# Designing a minibinder against a NifU family protein

The target is a NifU family protein from an Actinomycetes bacterium.

Target sequence: MSEQATLIEGNLTDLSTALAADGYRLSVADVSAHGLRLDIEALSDACPDCLVPPPVMETIVRAAIPDADRFTTIDITYPEAATTHG

Starting binder: MEEEEDDEDDEEFMRHVIKFFKRFVRRLRKRKRRRRRNREILIKLLKLLLKVFERIMKEYGPPNKTFIKYFTDLVKVVKREE

Every structure and outcome here is a computed prediction, not a measurement.

## The edge at target Asp14 and the binder's ends

Round 1 makes p.Met1Asn, p.Lys19Arg and p.Lys44Arg in the starting binder. Met1 has no lasting target contact, Lys19 on helix 1 grazes target Asp49, and Lys44 on helix 2 rests against target Asp14. The prediction is enhanced binding, so this design becomes the template, the best so far, on which new substitutions are made. Asn1 and Arg19 hold no contacts, while Arg44 adds a salt bridge to target Asp14. Its broad guanidinium group suits a carboxylate and may explain the gain, although it is not tested alone.

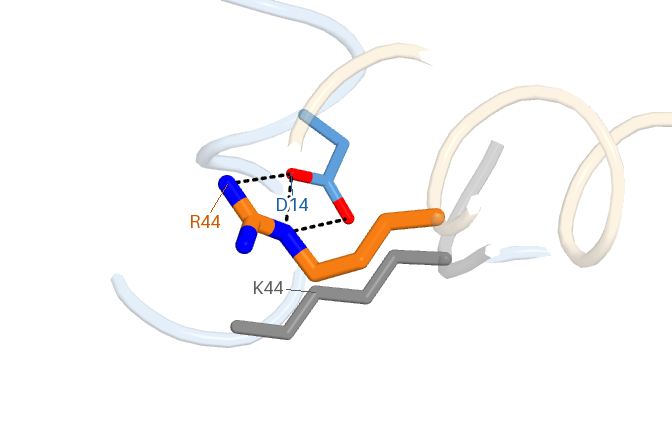
Binder p.Lys44Arg beside target Asp14, with the old side chain gray, the new one orange and the target blue. The close-ups each come from a single predicted structure, whose polar contacts are dashed; the description keeps to bonds found in a majority of the models.

Round 2 combines p.Phe24Arg, p.Arg44Lys and p.Leu45Lys. Binder Phe24 covers target Thr17, Ala18 and Ala21, while Arg44 and Leu45 both meet target Asp14. The set likely disfavors complex formation strongly, and the template stays. No reliable bound arrangement emerges, so new contacts cannot be read. Putting a charge against the target's small, mostly nonpolar side chains is one plausible cost.

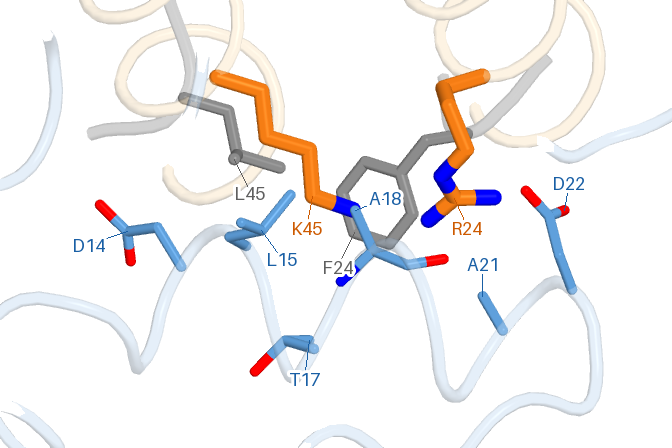
Binder p.Phe24Arg and p.Leu45Lys near target Asp14, Thr17, Ala18 and Ala21.

Round 3 makes p.Glu81Leu on binder helix 3, where the glutamate has no stable target contact. Compared with the template, it produces tighter predicted binding and is kept. Leu81 also stays out of the interface, but binder Lys58 gains a salt bridge to target Asp69. Any effect is presumably indirect.

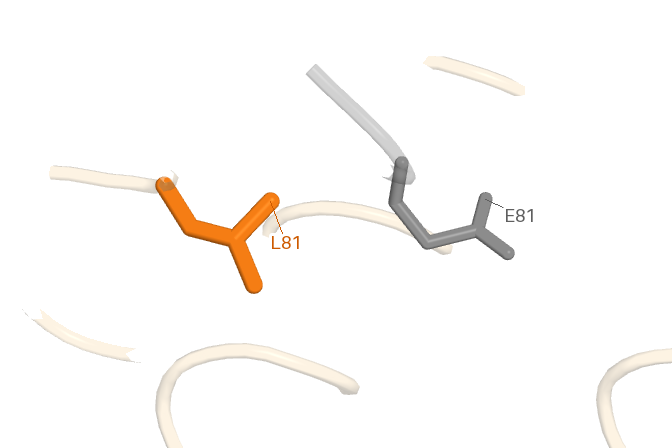
Binder p.Glu81Leu, with the old binder overlaid on the new pose and no target residue close enough to draw.

## The face of binder helix 1

Round 4 pairs p.Phe13Asp with p.Arg44Lys. Binder Phe13 lies across target Pro55, Val56 and Thr59, and Arg44 pairs with target Asp14. Placed in the template, these shift predicted binding unfavorably and are dropped. Asp13 reaches only target Val56, Lys44 lacks the salt bridge, and binder Phe20 leaves target Ile60. Lost nonpolar cover and lost charge pairing may both contribute.

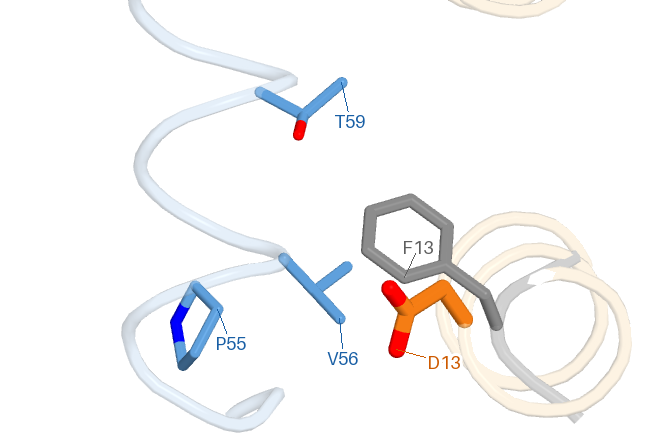
Binder p.Phe13Asp with target Pro55, Val56 and Thr59.

Round 5 brings p.Arg23Leu, p.Phe24Leu and p.Glu59Asp. Binder Arg23 forms a salt bridge with target Asp22 and touches target Cys50, Phe24 covers target Thr17, Ala18 and Ala21, and Glu59 sits near the like charge of target Asp69. The computed call is reduced binding, so the template stands. Leu23 keeps only target Cys50, Leu24 keeps only target Ala18, and Asp59 has no lasting partner. New contacts elsewhere, including a hydrogen bond from binder Arg19 to the backbone of target Asp49, apparently cannot replace the salt bridge and the ring's reach.

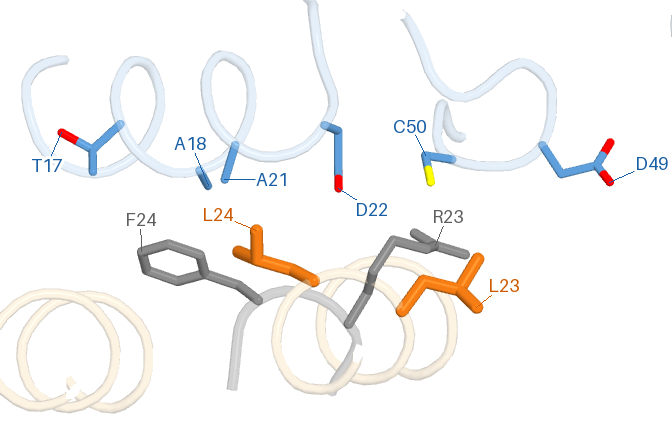
Binder p.Phe24Leu and p.Arg23Leu with target Thr17, Ala18, Ala21, Asp22 and Cys50.

Round 6 tries p.Phe20Leu, p.Phe24Met and p.Lys51Leu. Binder Phe20 nestles among target Leu15, Ala18, Leu19, Val52 and Ile60, Phe24 covers the adjoining patch, and Lys51 leans on target Ala63. The trio is expected to disfavor complex formation greatly and is discarded. Leu20 and Leu51 merely brush the target, and Met24 misses target Ala21. Leucine probably underfills the space left by Phe20, though the three effects cannot be separated.

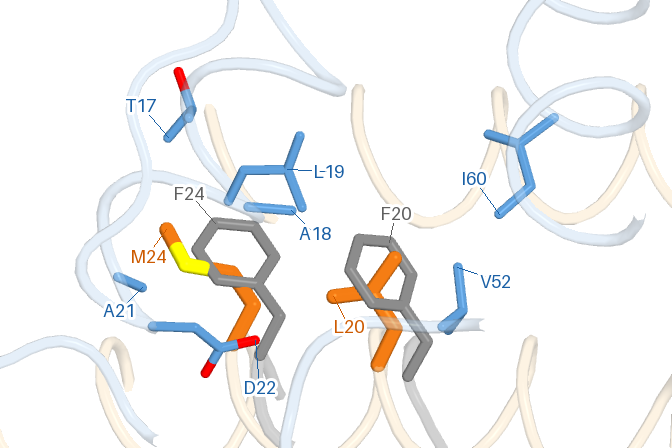
Binder p.Phe20Leu and p.Phe24Met with target Thr17, Ala18, Leu19, Ala21, Val52 and Ile60.

## The binder's N-terminal loop

Round 7 makes p.Glu2Asn, replacing a residue with no persistent target contact. Against the template, it gives roughly equivalent predicted binding and is not carried forward. Asn2 is equally unengaged, which probably explains the indifference.

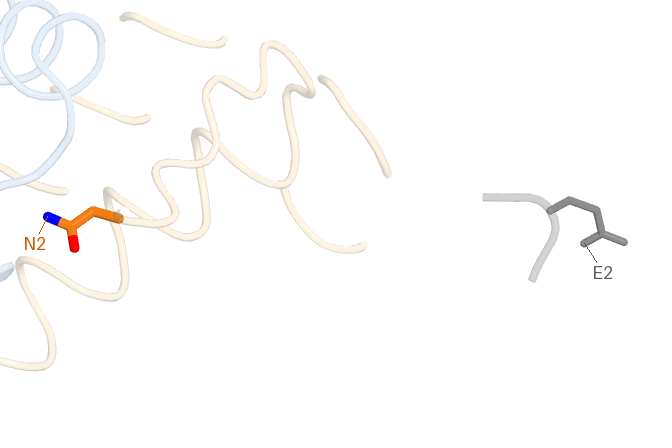
Binder p.Glu2Asn, with the old binder overlaid on the new pose and no target residue within drawing range.

## Around target Val56 and Ile60

Round 8 makes p.Leu48Phe, where the binder's leucine sits against target Ala63 and Ala64. In the template, it shifts modelled binding sharply for the worse and is rejected. Phe48 additionally reaches target Leu15 and Ile60, but binder Phe20, Arg44 and Lys51 lose their packing against target Ile60, Asp14 and Ala63, respectively. The larger ring seems to displace its neighbors, so one residue can gain contacts at the interface's expense.

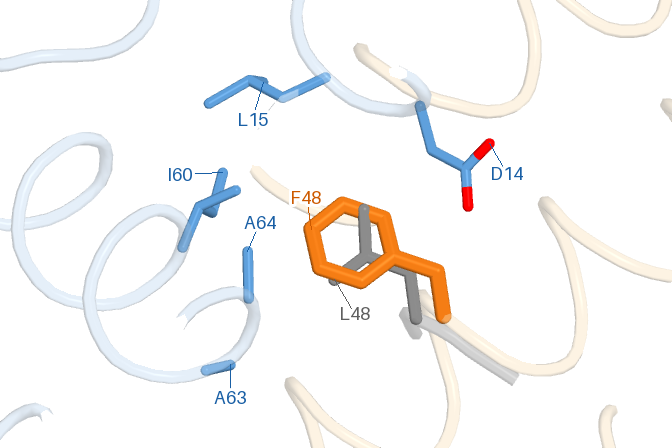
Binder p.Leu48Phe with target Asp14, Leu15, Ile60, Ala63 and Ala64.

Round 9 tests p.Val17Thr, at a binder valine that just skims target Val56. The predicted result is reduced binding, and valine stays. Thr17 skims the same residue, while binder Lys51 loses target Ala63. The local contacts explain little, though a hydroxyl may be less comfortable than a methyl in nonpolar surroundings.

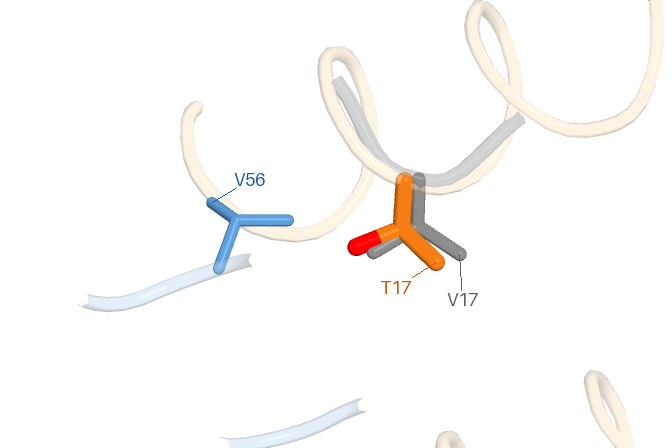
Binder p.Val17Thr beside target Val56.

Round 10 makes p.Phe20Gln, replacing the ring seated among target Leu15, Ala18, Leu19, Val52 and Ile60. It likely disfavors complex formation severely and is not kept. The binder can no longer be placed with confidence. This lone substitution suggests that Phe20 is an anchor, since a polar amide would find few hydrogen-bond partners among those hydrocarbon side chains.

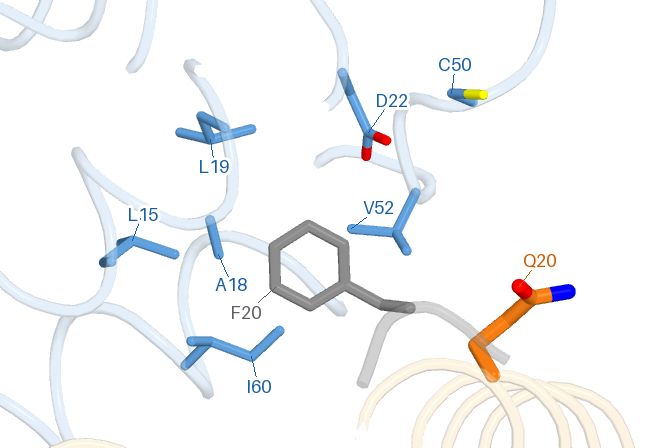
Binder p.Phe20Gln, overlaid on the earlier pose, with target Leu15, Ala18, Leu19, Val52 and Ile60.

Round 11 joins p.Phe13Ile and p.Arg23Lys. Binder Phe13 spans target Pro55, Val56 and Thr59, while Arg23 meets target Asp22 and Cys50. Relative to the template, the pair produces looser predicted binding and is set aside. Ile13 misses target Pro55, and Lys23 trades the salt bridge for a hydrogen bond to the backbone of target Asp49. Preserving hydrophobicity and charge apparently falls short when shape changes.

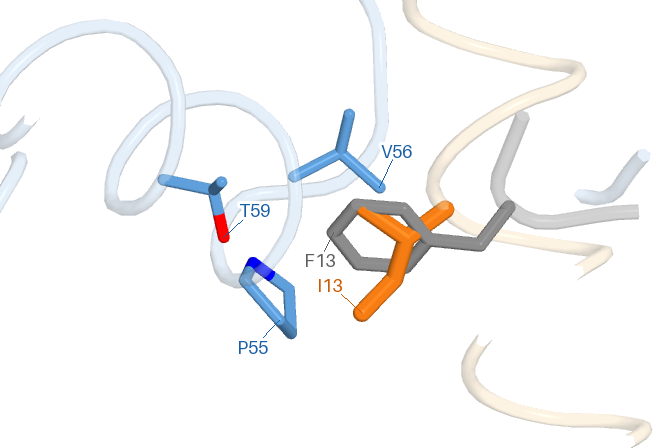
Binder p.Phe13Ile with target Pro55, Val56 and Thr59.

Round 12 replaces the same ring through p.Phe13Thr and adds p.Arg37Pro at a binder position without lasting target contact. Placed in the template, they move predicted binding unfavorably, and neither is retained. Thr13 touches only target Val56, Pro37 has no partner, and binder Lys51 and Lys58 lose their contacts. Every Phe13 replacement has lost target Pro55, suggesting that the ring's breadth matters, although here proline may also disturb helix 2.

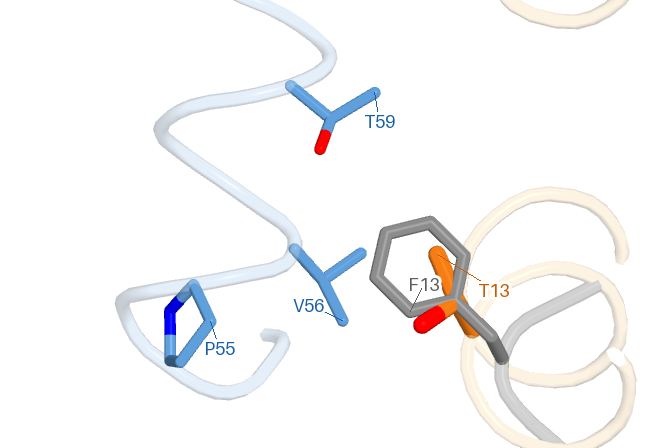
Binder p.Phe13Thr with target Pro55, Val56 and Thr59.

## The target's Val52 loop and Ala63 helix

Round 13 combines p.His16Arg and p.Val52Ala. Binder His16 touches target Val52, Pro53 and Val56, while the binder's own Val52 meets target Ile60 and Ala63. The pair likely disfavors complex formation heavily, leaving the template unchanged. No trustworthy pose remains to inspect. A long charged side chain on a nonpolar patch, a gap left by alanine, or both could be responsible.

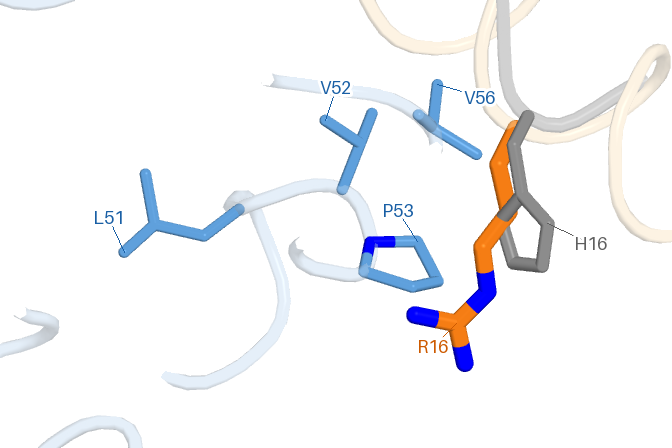
Binder p.His16Arg with target Leu51, Val52, Pro53 and Val56.

Round 14 combines p.His16Thr and p.Arg55Gln. Binder His16 occupies that same patch, and Arg55 touches target Thr59 and pairs with target Asp69, but presses against positively charged target Arg62. Compared with the template, the design gives tighter predicted binding and replaces it. Thr16 keeps target Val52 and Val56, Gln55 lies against target Thr59, Arg62 and Ala63, and binder Glu59 gains a hydrogen bond to target Thr59. Relief of repulsion may outweigh the lost salt bridge, though compact Thr16 could also contribute.

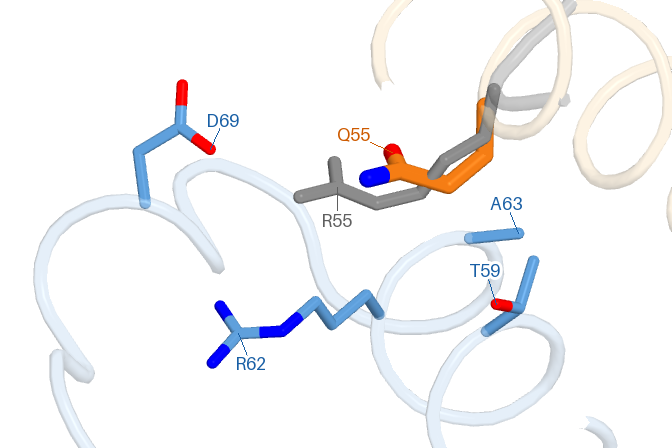
Binder p.Arg55Gln with target Thr59, Arg62, Ala63 and Asp69.

Round 15 makes p.Phe21Ile, p.Lys51Arg and p.Glu59Ala. Binder Phe21 touches target Ile60, Lys51 touches target Ala63, and Glu59 hydrogen-bonds to target Thr59. The prediction is greatly reduced binding, and all three are dropped. The bound arrangement is too uncertain to assign a cause, but losing both a ring and a hydrogen bond is plausibly costly.

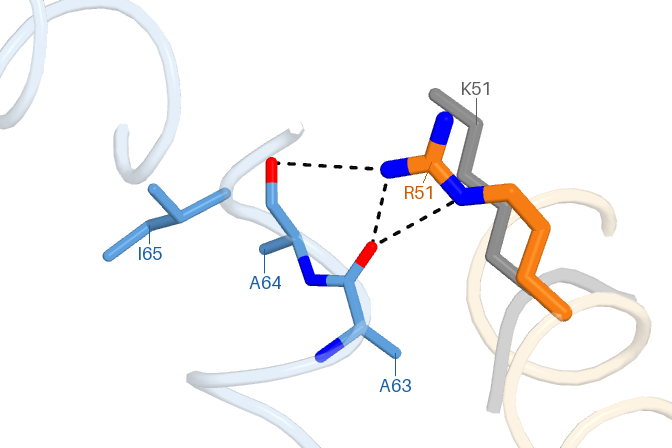
Binder p.Lys51Arg with target Ala63, Ala64 and Ile65.

## Binder positions outside the contact surface

Round 16 introduces p.Asp9Tyr, p.Met14Ile and p.Leu50Ile, all at residues lacking stable target contacts. Placed in the template, they shift predicted binding favorably and are kept. None of the new residues engages the target either, so contacts do not explain the gain.

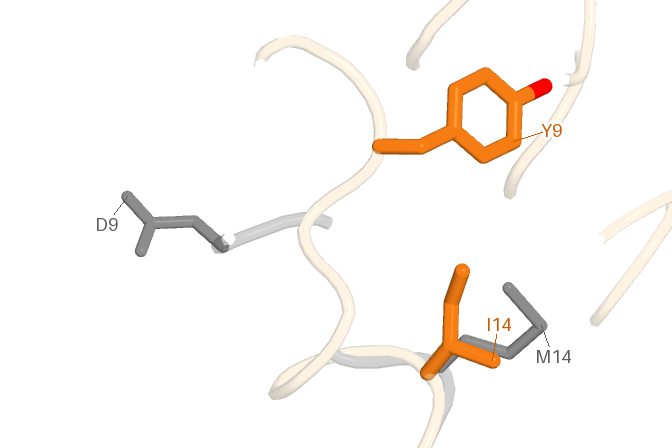
Binder p.Asp9Tyr and p.Met14Ile, with the old binder overlaid on the new pose and no target residue near enough to draw.

## The whole interface

The best design carries the substitutions of rounds 1, 3, 14 and 16. It is predicted to bind far better than the start, with a confidently modelled interface.

Final binder: NEEEEDDEYDEEFIRTVIRFFKRFVRRLRKRKRRRRRNREILIRLLKLLIKVFEQIMKEYGPPNKTFIKYFTDLVKVVKRLE

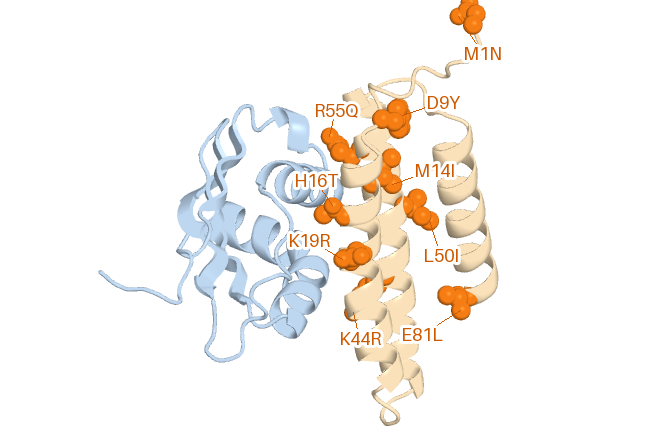
The final complex, with the target pale blue, the binder pale orange and side chains that differ from the start as orange spheres.

The predictions favor an aromatic stripe on binder helix 1. Phe20, between target Leu19 and Ile60, has the clearest support. Phe13 over target Pro55, Phe21 on target Ile60 and Phe24 over target Ala18 also appear useful, though they are only changed alongside other positions. On helix 2, moderately sized nonpolar side chains, Leu48 and Val52, suit the surface around target Ala63 and Ala64.

Around this core, the favored design matches charges: binder Arg44 meets target Asp14, binder Arg23 and Arg27 meet target Asp22, and binder Lys58 meets target Asp69. It also places neutral Gln55 beside target Arg62, Glu59 at target Thr59 and compact Thr16 against target Val52 and Val56.

The predictions argue against shrinking the binder's aromatic residues or making them polar, putting a bulky ring at position 48, or adding a hydroxyl at position 17. More tentatively, they discourage giving up the salt bridges to target Asp14 and Asp22, or placing positive charge beside target Arg62.